Researcher: The target is the nucleoid-associated protein EbfC from Borrelia recurrentis: MAVNPLDFLKNMSNFKDNIDNIKKEISQIVVCGRAGSDVVVVEMNGEFVVKKILIKEDFFNDLDNEALEHMIKSAFNDAVFKVKEEIKSKTMGSIPFGI

The starting design is an 80-residue minibinder: NKHAREVLESIALLIQAARILLDPDGALEFLTKLEGWILRFMEVFKDDPEIMKTARRSLATVRRLQRKARRRARAKRAAQ

This is the structural model for those sequences.
């Protein structure tokens, strides 16, 4: 179908408003990646910046380095996955690509 | 036009979002819809050289990412 410029121009403001809202929602993303039943928790924002890493105190002295390293890696990857899923949800489901 | 430049900035955000999509088939679907939207935008603003310069760059980036997504989709199927 040929592009109708007047209809397209009328919808540009709505398109921009939707994208501005998505940008705001992405900037507000905070997730927690978790491993070992919350032994390691990684808090990450929508820019993929780690804000906090929390390790349960009662496991701190009982974990060997290899187990702790695996839990940190797992919690970090879980956080990254969750941020990507949030961004996907906010972009794929909300963008009006139609006129 | 001020609104057209703001829309191009919004398109750039969508392109960045597309870079992080984990599923290559979903990424390809999203990018193909974005490509169509950019082409319609370019038809409306075809007489504005500054807008068209940025829009053509955005279109080229989308097409590059589509090729990457197709490669990722082939690699995913070959690994199954």
């Amino acid at each position: 179908m040929a592009v109708n410029p007047l209809d397209f121009l009328k919808n540009m403001s709505n398109f921009k408003d939707n994208i501005d809202n998505i940008k705001k929602e992405i900037s507000q993303i905070v997730v927690c990646g978790r491993a070992g039943s919350d032994v390691v928790v990684v808090e990450m924002n929508g820019e993929f910046v780690v804000k906090k890493i929390l390790i349960k105190e009662d496991f701190f002295n009982d974990l060997d380095n290899e187990a702790l390293e695996h839990m940190i890696k797992s919690a970090f990857n879980d956080a990254v996955f969750k941020v990507k899923e949030e961004i996907k949800s906010k972009t794929m489901g909300s963008i009006p690509f139609g006129i | 036009n001020k609104h057209a430049r703001e829309v191009l900035e919004s398109i750039a955000l969508l392109i960045q979002a597309a870079r992080i999509l984990l599923d290559p088939d979903g990424a390809l679907e999203f990018l193909t819809k974005l490509e169509g939207w950019i082409l319609r935008f370019m038809e409306v603003f075809k007489d504005d050289p500054e807008i068209m310069k940025t829009a053509r760059r955005s279109l080229a980036t989308v097409r590059r990412l589509q090729r990457k997504a197709r490669r990722r989709a082939r690699a995913k199927r070959a690994a199954q």

Where do they meet?

Modeller: The binder's first two helices lie against a largely hydrophobic surface, including the target's helical Phe8, Met12, Phe15 and Ile19 and its loop residues Ile95 and Phe97. The loop joining those binder helices sits by target Lys84 and Lys88. All structures and outcomes here are computed predictions, not measurements. Each candidate is compared with its parent, the best design so far.

Researcher: How does the binder fare with the replacement Phe41→Tyr?

Modeller: It is predicted to fare far worse. In the parent, Phe41 on helix 2 rests against target Phe8, but this candidate has no reliably modelled complex. Tyrosine adds only a hydroxyl, so the extra length or polarity probably suits this greasy spot poorly.

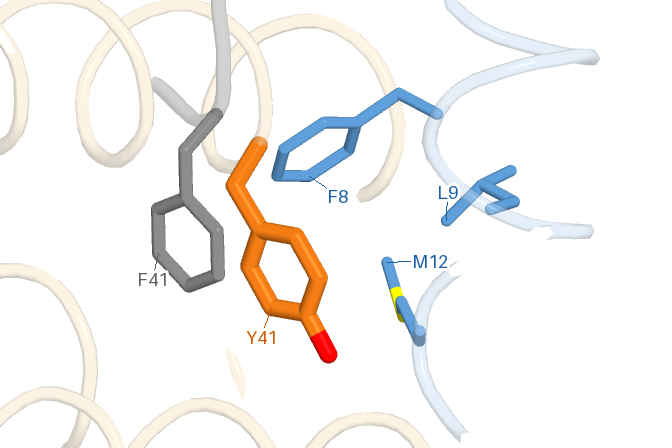
Phe41→Tyr near target Phe8, Leu9 and Met12, with the old side chain gray, the new one orange and target residues blue. Here and below, any dashes link polar atoms that lie close in one sampled model; the text follows the consensus of the predictions, so the two can differ.

Researcher: Does predicted binding go up, down or stay flat with Leu14→Glu, Ala17→Arg and Glu43→Met?

Modeller: Far down, with no dependable placement. Leu14 on helix 1 normally nestles among target Phe15, Ile19, Ile95 and Phe97. Ala17 grazes target Ile87 and Thr91, and Glu43 meets target Val3. Burying charge is a plausible cause, though the replacements cannot be separated.

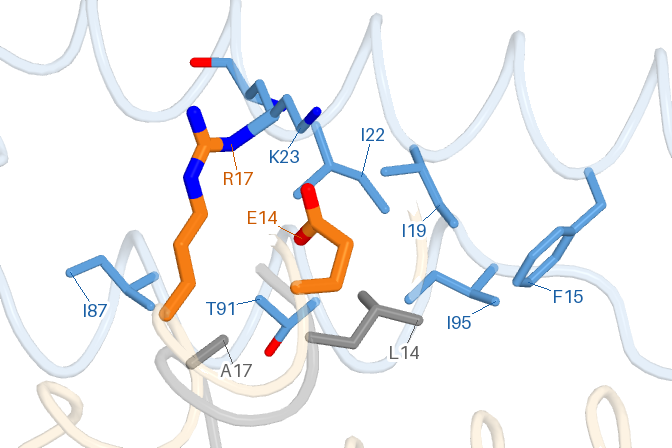
Leu14→Glu and Ala17→Arg near target Phe15, Ile19, Ile87 and Ile95.

Researcher: What is the net effect of Trp37→Tyr?

Modeller: A large gain in predicted binding, making this the parent. Either ring at this helix 2 position touches target Phe8, Phe15 and Phe97, and binder Ser10 now also reaches Phe15. The similar contacts explain little, but the smaller ring may fit this aromatic cluster more comfortably.

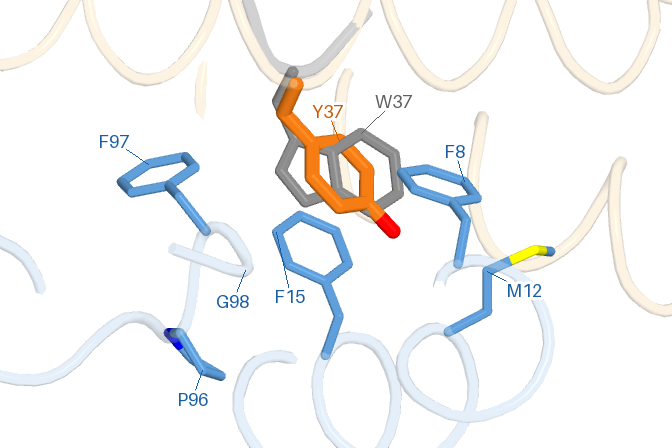
Trp37→Tyr among target Phe8, Phe15 and Phe97.

Researcher: How does Val44→Ile fare against that parent?

Modeller: Worse, by prediction. Valine on helix 2 touches target Pro5, Phe8 and Leu9, while isoleucine trades Leu9 for target Val3. The added bulk may shift the side chain out of a snug fit.

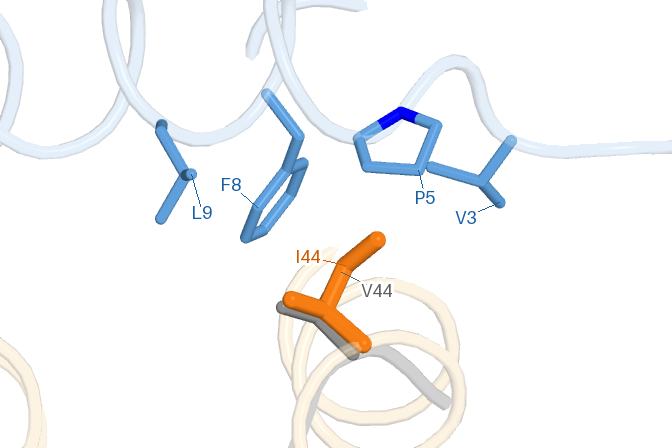
Val44→Ile beside target Val3, Pro5, Phe8 and Leu9.

Researcher: Up, down or flat for Asn1→Ser?

Modeller: Predicted binding is flat, so Asn1 stays. Neither side chain at the binder's tip makes lasting contact with the target.

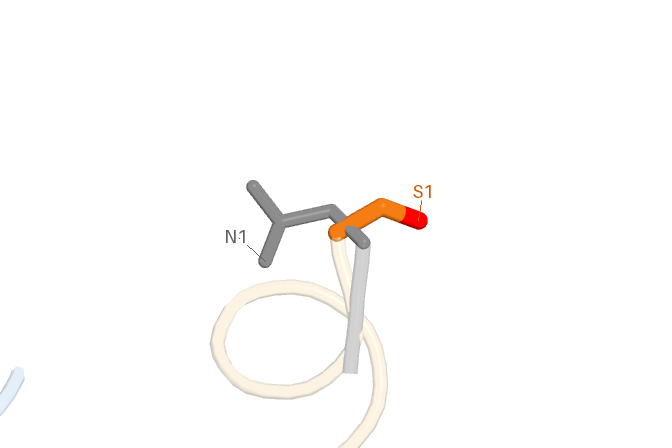
Asn1→Ser, with no target residue near enough to draw.

Researcher: What is the net effect of Tyr37→Gln?

Modeller: A large predicted loss, and the binder's position becomes uncertain. A flexible polar amide presumably cannot replace a ring among target Phe8, Phe15 and Phe97.

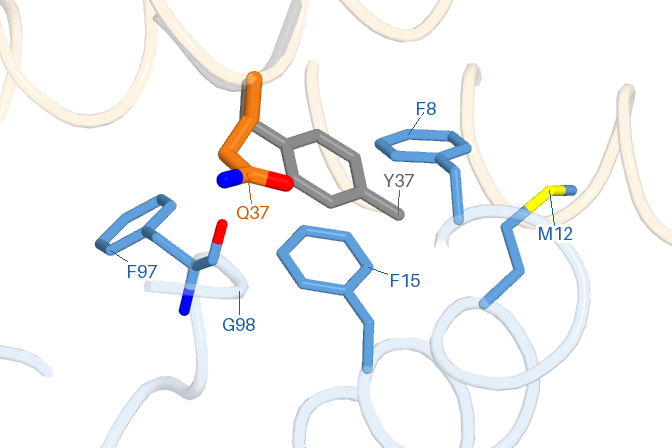
Tyr37→Gln, overlaid on the parent's pose, near target Phe8, Phe15 and Phe97.

Researcher: And how does Tyr37→Met fare?

Modeller: Far worse in the predictions. Methionine keeps target Phe15 and Phe97 but exchanges Phe8 for Ile99. Although binder Phe45 picks up target Phe8, binder Arg40 loses target Val3 and Phe8, and binder Leu14 loses target Phe97. Hydrophobicity alone seems insufficient at position 37.

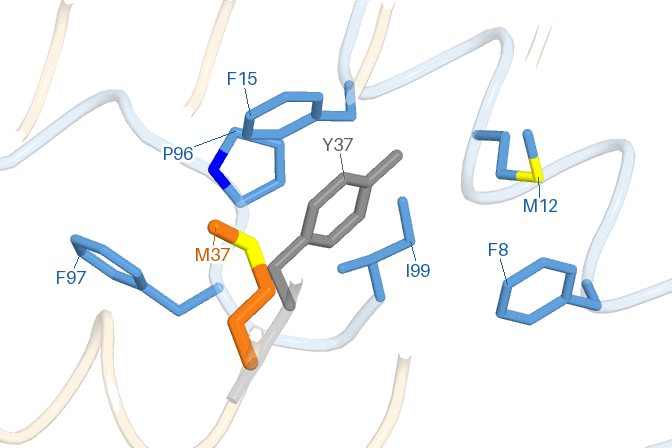
Tyr37→Met near target Phe8, Phe15, Phe97 and Ile99.

Researcher: Up, down or flat for His3→Leu with Leu13→Phe?

Modeller: Predicted binding goes up, and both helix 1 replacements carry forward. His3 only brushes target Met12, whereas Leu3 settles against Met12 and Ser13. Leu13 touches target Lys23, while Phe13 also covers target Ile19, Ile22 and Ile26. Binder Phe41 gains target Met12 too. Broader hydrophobic coverage probably helps, but neither replacement can claim the credit alone.

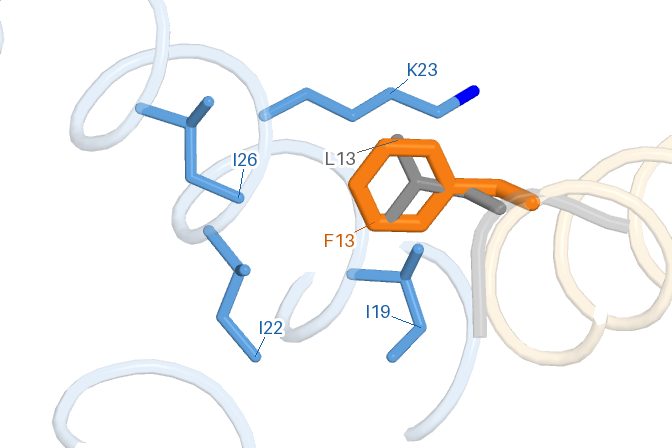
Leu13→Phe beside target Ile19, Ile22, Lys23 and Ile26.

Researcher: What is the net effect of Phe30→Leu, Phe41→Val and Phe45→Met?

Modeller: Essentially none on predicted binding, so the parent stays. Along helix 2, position 30 keeps target Phe97 but loses Thr91 and Ile95, position 41 keeps only target Phe8, and position 45 leaves target Met12. Target Phe97 also loses its contact with binder Leu14 and its backbone hydrogen bond with binder Arg40. New contacts may compensate: binder Ile20 meets target Phe48, binder Glu29 meets target Met92, and binder Asp23 forms a salt bridge with target Lys88.

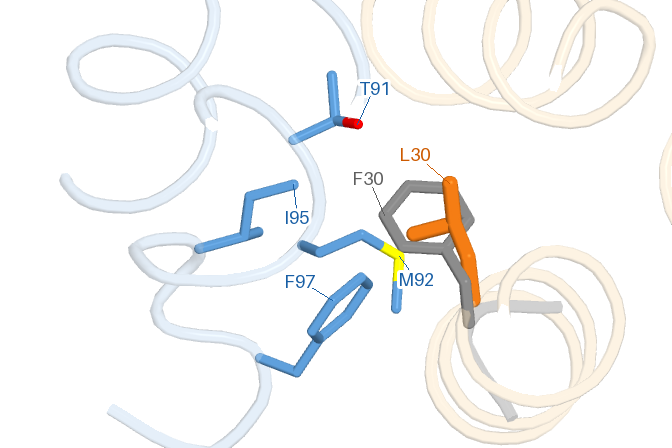
Phe30→Leu near target Thr91, Met92, Ile95 and Phe97.

Researcher: How does a candidate with Phe13→Tyr and Gly26→Ile fare?

Modeller: About equally, by prediction, so neither is kept. Tyr13 holds target Lys23 and Ile26 but gives up Ile19 and Ile22. On helix 2, the new isoleucine leans on target Met92, which glycine hardly reaches. The effects may cancel, or both may be small.

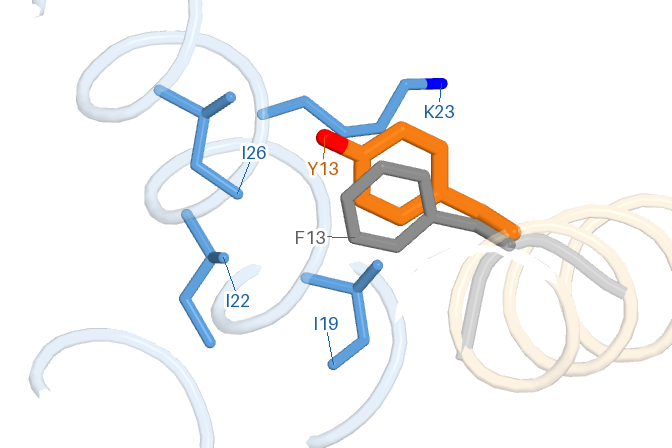
Phe13→Tyr beside target Ile19, Ile22, Lys23 and Ile26.

Researcher: Up, down or flat for Ala4→Val, Tyr37→Leu and Arg40→Trp?

Modeller: Predicted binding is far down, and no convincing arrangement emerges. In the parent, Ala4 skims target Met12, Tyr37 occupies the aromatic cluster, and Arg40 lies on target Val3 and Phe8 while hydrogen bonding to the target's Phe97 backbone. Losing tyrosine fits the earlier results, but the other replacements could contribute.

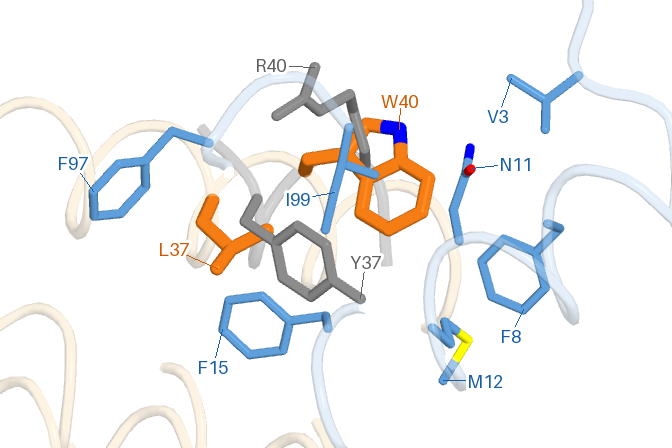
Arg40→Trp and Tyr37→Leu near target Val3, Phe8, Phe15 and Phe97.

Researcher: What is the net effect of Ser10→Asp, Ile11→Met and Phe45→Ile?

Modeller: A large predicted loss. Ser10 on helix 1 fits against target Phe15 and Ile19. Aspartate keeps Ile19 and forms salt bridges with target Lys16 and Lys23, but approaches the like-charged target Asp20. Positions 11 and 45 let go of target Phe15 and Met12, respectively. Binder Phe13 also loses target Ile26, and binder Arg40 loses target Val3 and Phe8. The salt bridges apparently cannot offset the repulsion and lost packing.

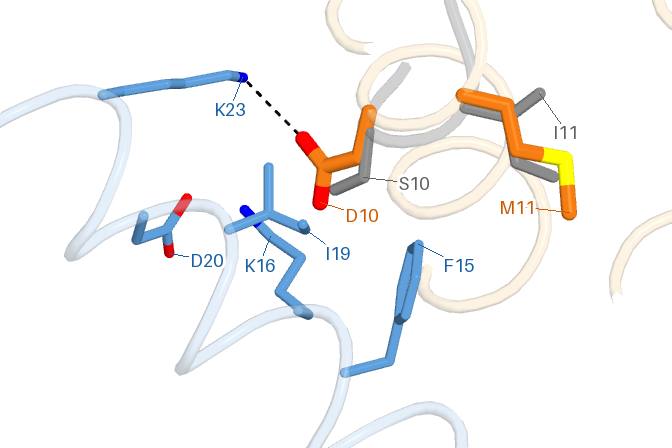
Ser10→Asp and Ile11→Met near target Phe15, Lys16, Asp20 and Lys23.

Researcher: How does Phe41→Leu with Glu43→Leu fare?

Modeller: About equally in the predictions, leaving the parent unchanged. Leu41 retains target Phe8 without Met12, and Leu43 touches target Met1 as well as Val3. Position 41 appears not to need a ring.

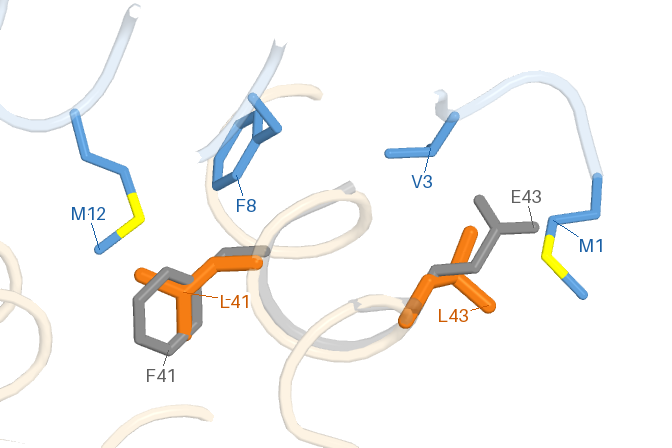
Glu43→Leu and Phe41→Leu near target Met1, Val3, Phe8 and Met12.

Researcher: Up, down or flat for Asn1→Ser, Leu22→Glu and Phe41→Leu?

Modeller: Flat, as computed, so none carries forward. Ser1 stays clear of the target, and Leu41 again keeps only target Phe8. In the binder's loop, position 22 swaps packing against target Phe81 and Lys84 for a salt bridge with that lysine, perhaps an even trade.

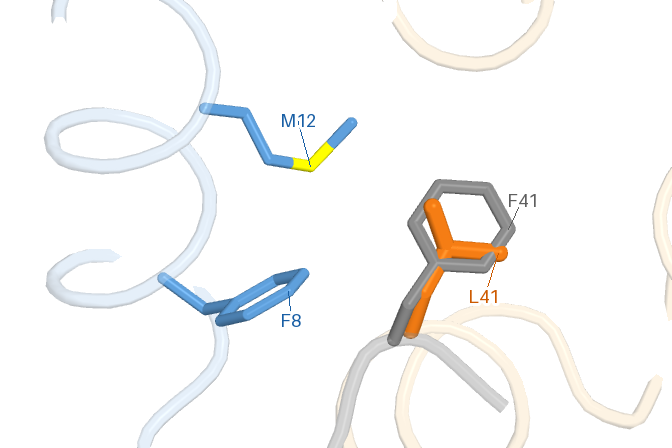
Phe41→Leu beside target Phe8 and Met12.

Researcher: What is the net effect of Leu22→Glu, Gly26→Asp and Ala79→Arg?

Modeller: A gain in predicted binding, and this candidate becomes the parent. Glu22 leaves target Phe81 but lies along target Lys84 and pairs with its charge. Asp26 forms a salt bridge with target Lys88 and presses on target Met92. Position 79 on helix 3 has no persistent contact either way. Complementing the lysines probably helps, though no replacement is tested alone.

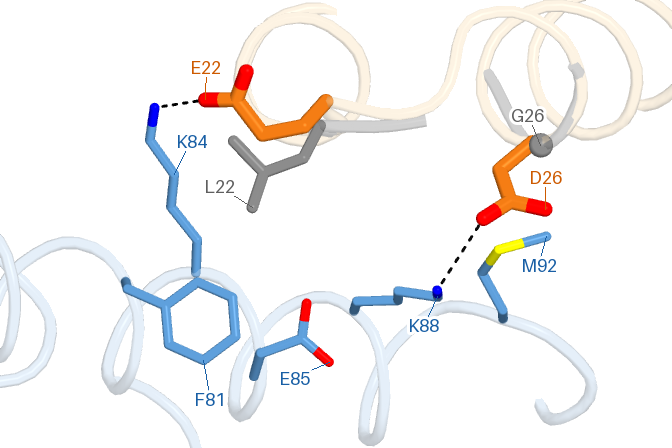
Leu22→Glu and Gly26→Asp near target Phe81, Lys84, Lys88 and Met92.

Researcher: How does a candidate with Phe13→Arg, Leu14→Val and Glu22→Asp fare?

Modeller: It is predicted to fare worse. Arg13 gives up the ring's hydrophobic contacts and puts positive charge near target Lys23. The shorter Val14 keeps target Ile19 and Ile95 but misses Phe15 and Phe97. Asp22 preserves the interactions with target Lys84, so the helix 1 replacements seem the likelier causes.

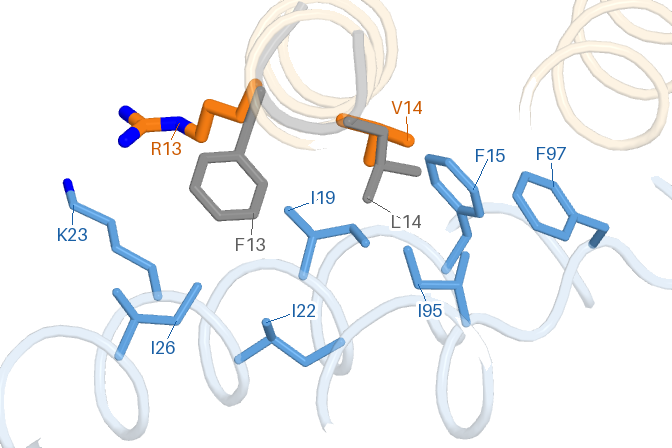
Leu14→Val and Phe13→Arg near target Phe15, Ile19, Lys23 and Phe97.

Researcher: Up, down or flat for Val7→Ala, Ile11→Arg and Arg40→Tyr?

Modeller: Far down in predicted binding, with no trustworthy model of the complex. The parent's Val7 covers target Met12 and Phe15, and its Ile11 also meets Phe15. Shrinking one, charging the other, or losing Arg40's hydrogen bond to the target backbone could each be responsible.

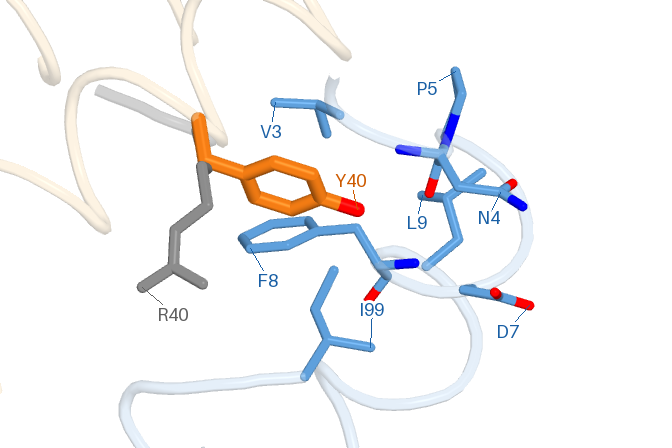
Arg40→Tyr, overlaid on the parent's pose, near target Val3, Pro5, Phe8 and Ile99.

Researcher: Which candidate ranks highest overall?

Modeller: The one carrying His3→Leu, Leu13→Phe, Leu22→Glu, Gly26→Asp, Trp37→Tyr and Ala79→Arg. Its interface is modelled with confidence, and its predicted binding is far better than the starting design's. Its sequence is: NKLAREVLESIAFLIQAARILEDPDDALEFLTKLEGYILRFMEVFKDDPEIMKTARRSLATVRRLQRKARRRARAKRARQ

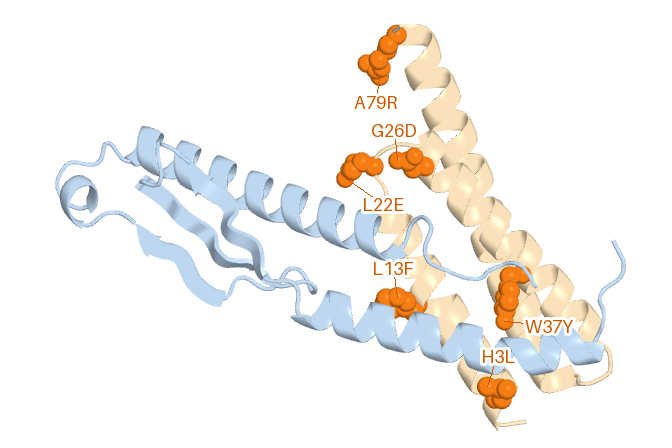
The whole final complex, with the target pale blue, the binder pale orange and side chains that differ from the start as orange spheres.

Researcher: So what does this target want from a binder?

Modeller: The predictions favor a closely fitted hydrophobic face around target Phe8, Phe15 and Phe97. The clearest preference is tyrosine at binder position 37, well ahead of tryptophan, methionine or glutamine. Nearby, position 44 prefers valine to isoleucine, and position 41 takes phenylalanine, or apparently leucine or valine, but not tyrosine.

The remaining evidence comes from combined replacements and is less certain. On the binder, it favors nonpolar Leu3, Val7, Ile11, Phe13 and Leu14, a small neutral Ser10, and Arg40 for its hydrogen bond to the target backbone. Acidic side chains at positions 22 and 26 suit target Lys84 and Lys88 at the edge. The predictions argue against charges at binder positions 10, 11, 13 and 14, and against giving up central packing for new salt bridges.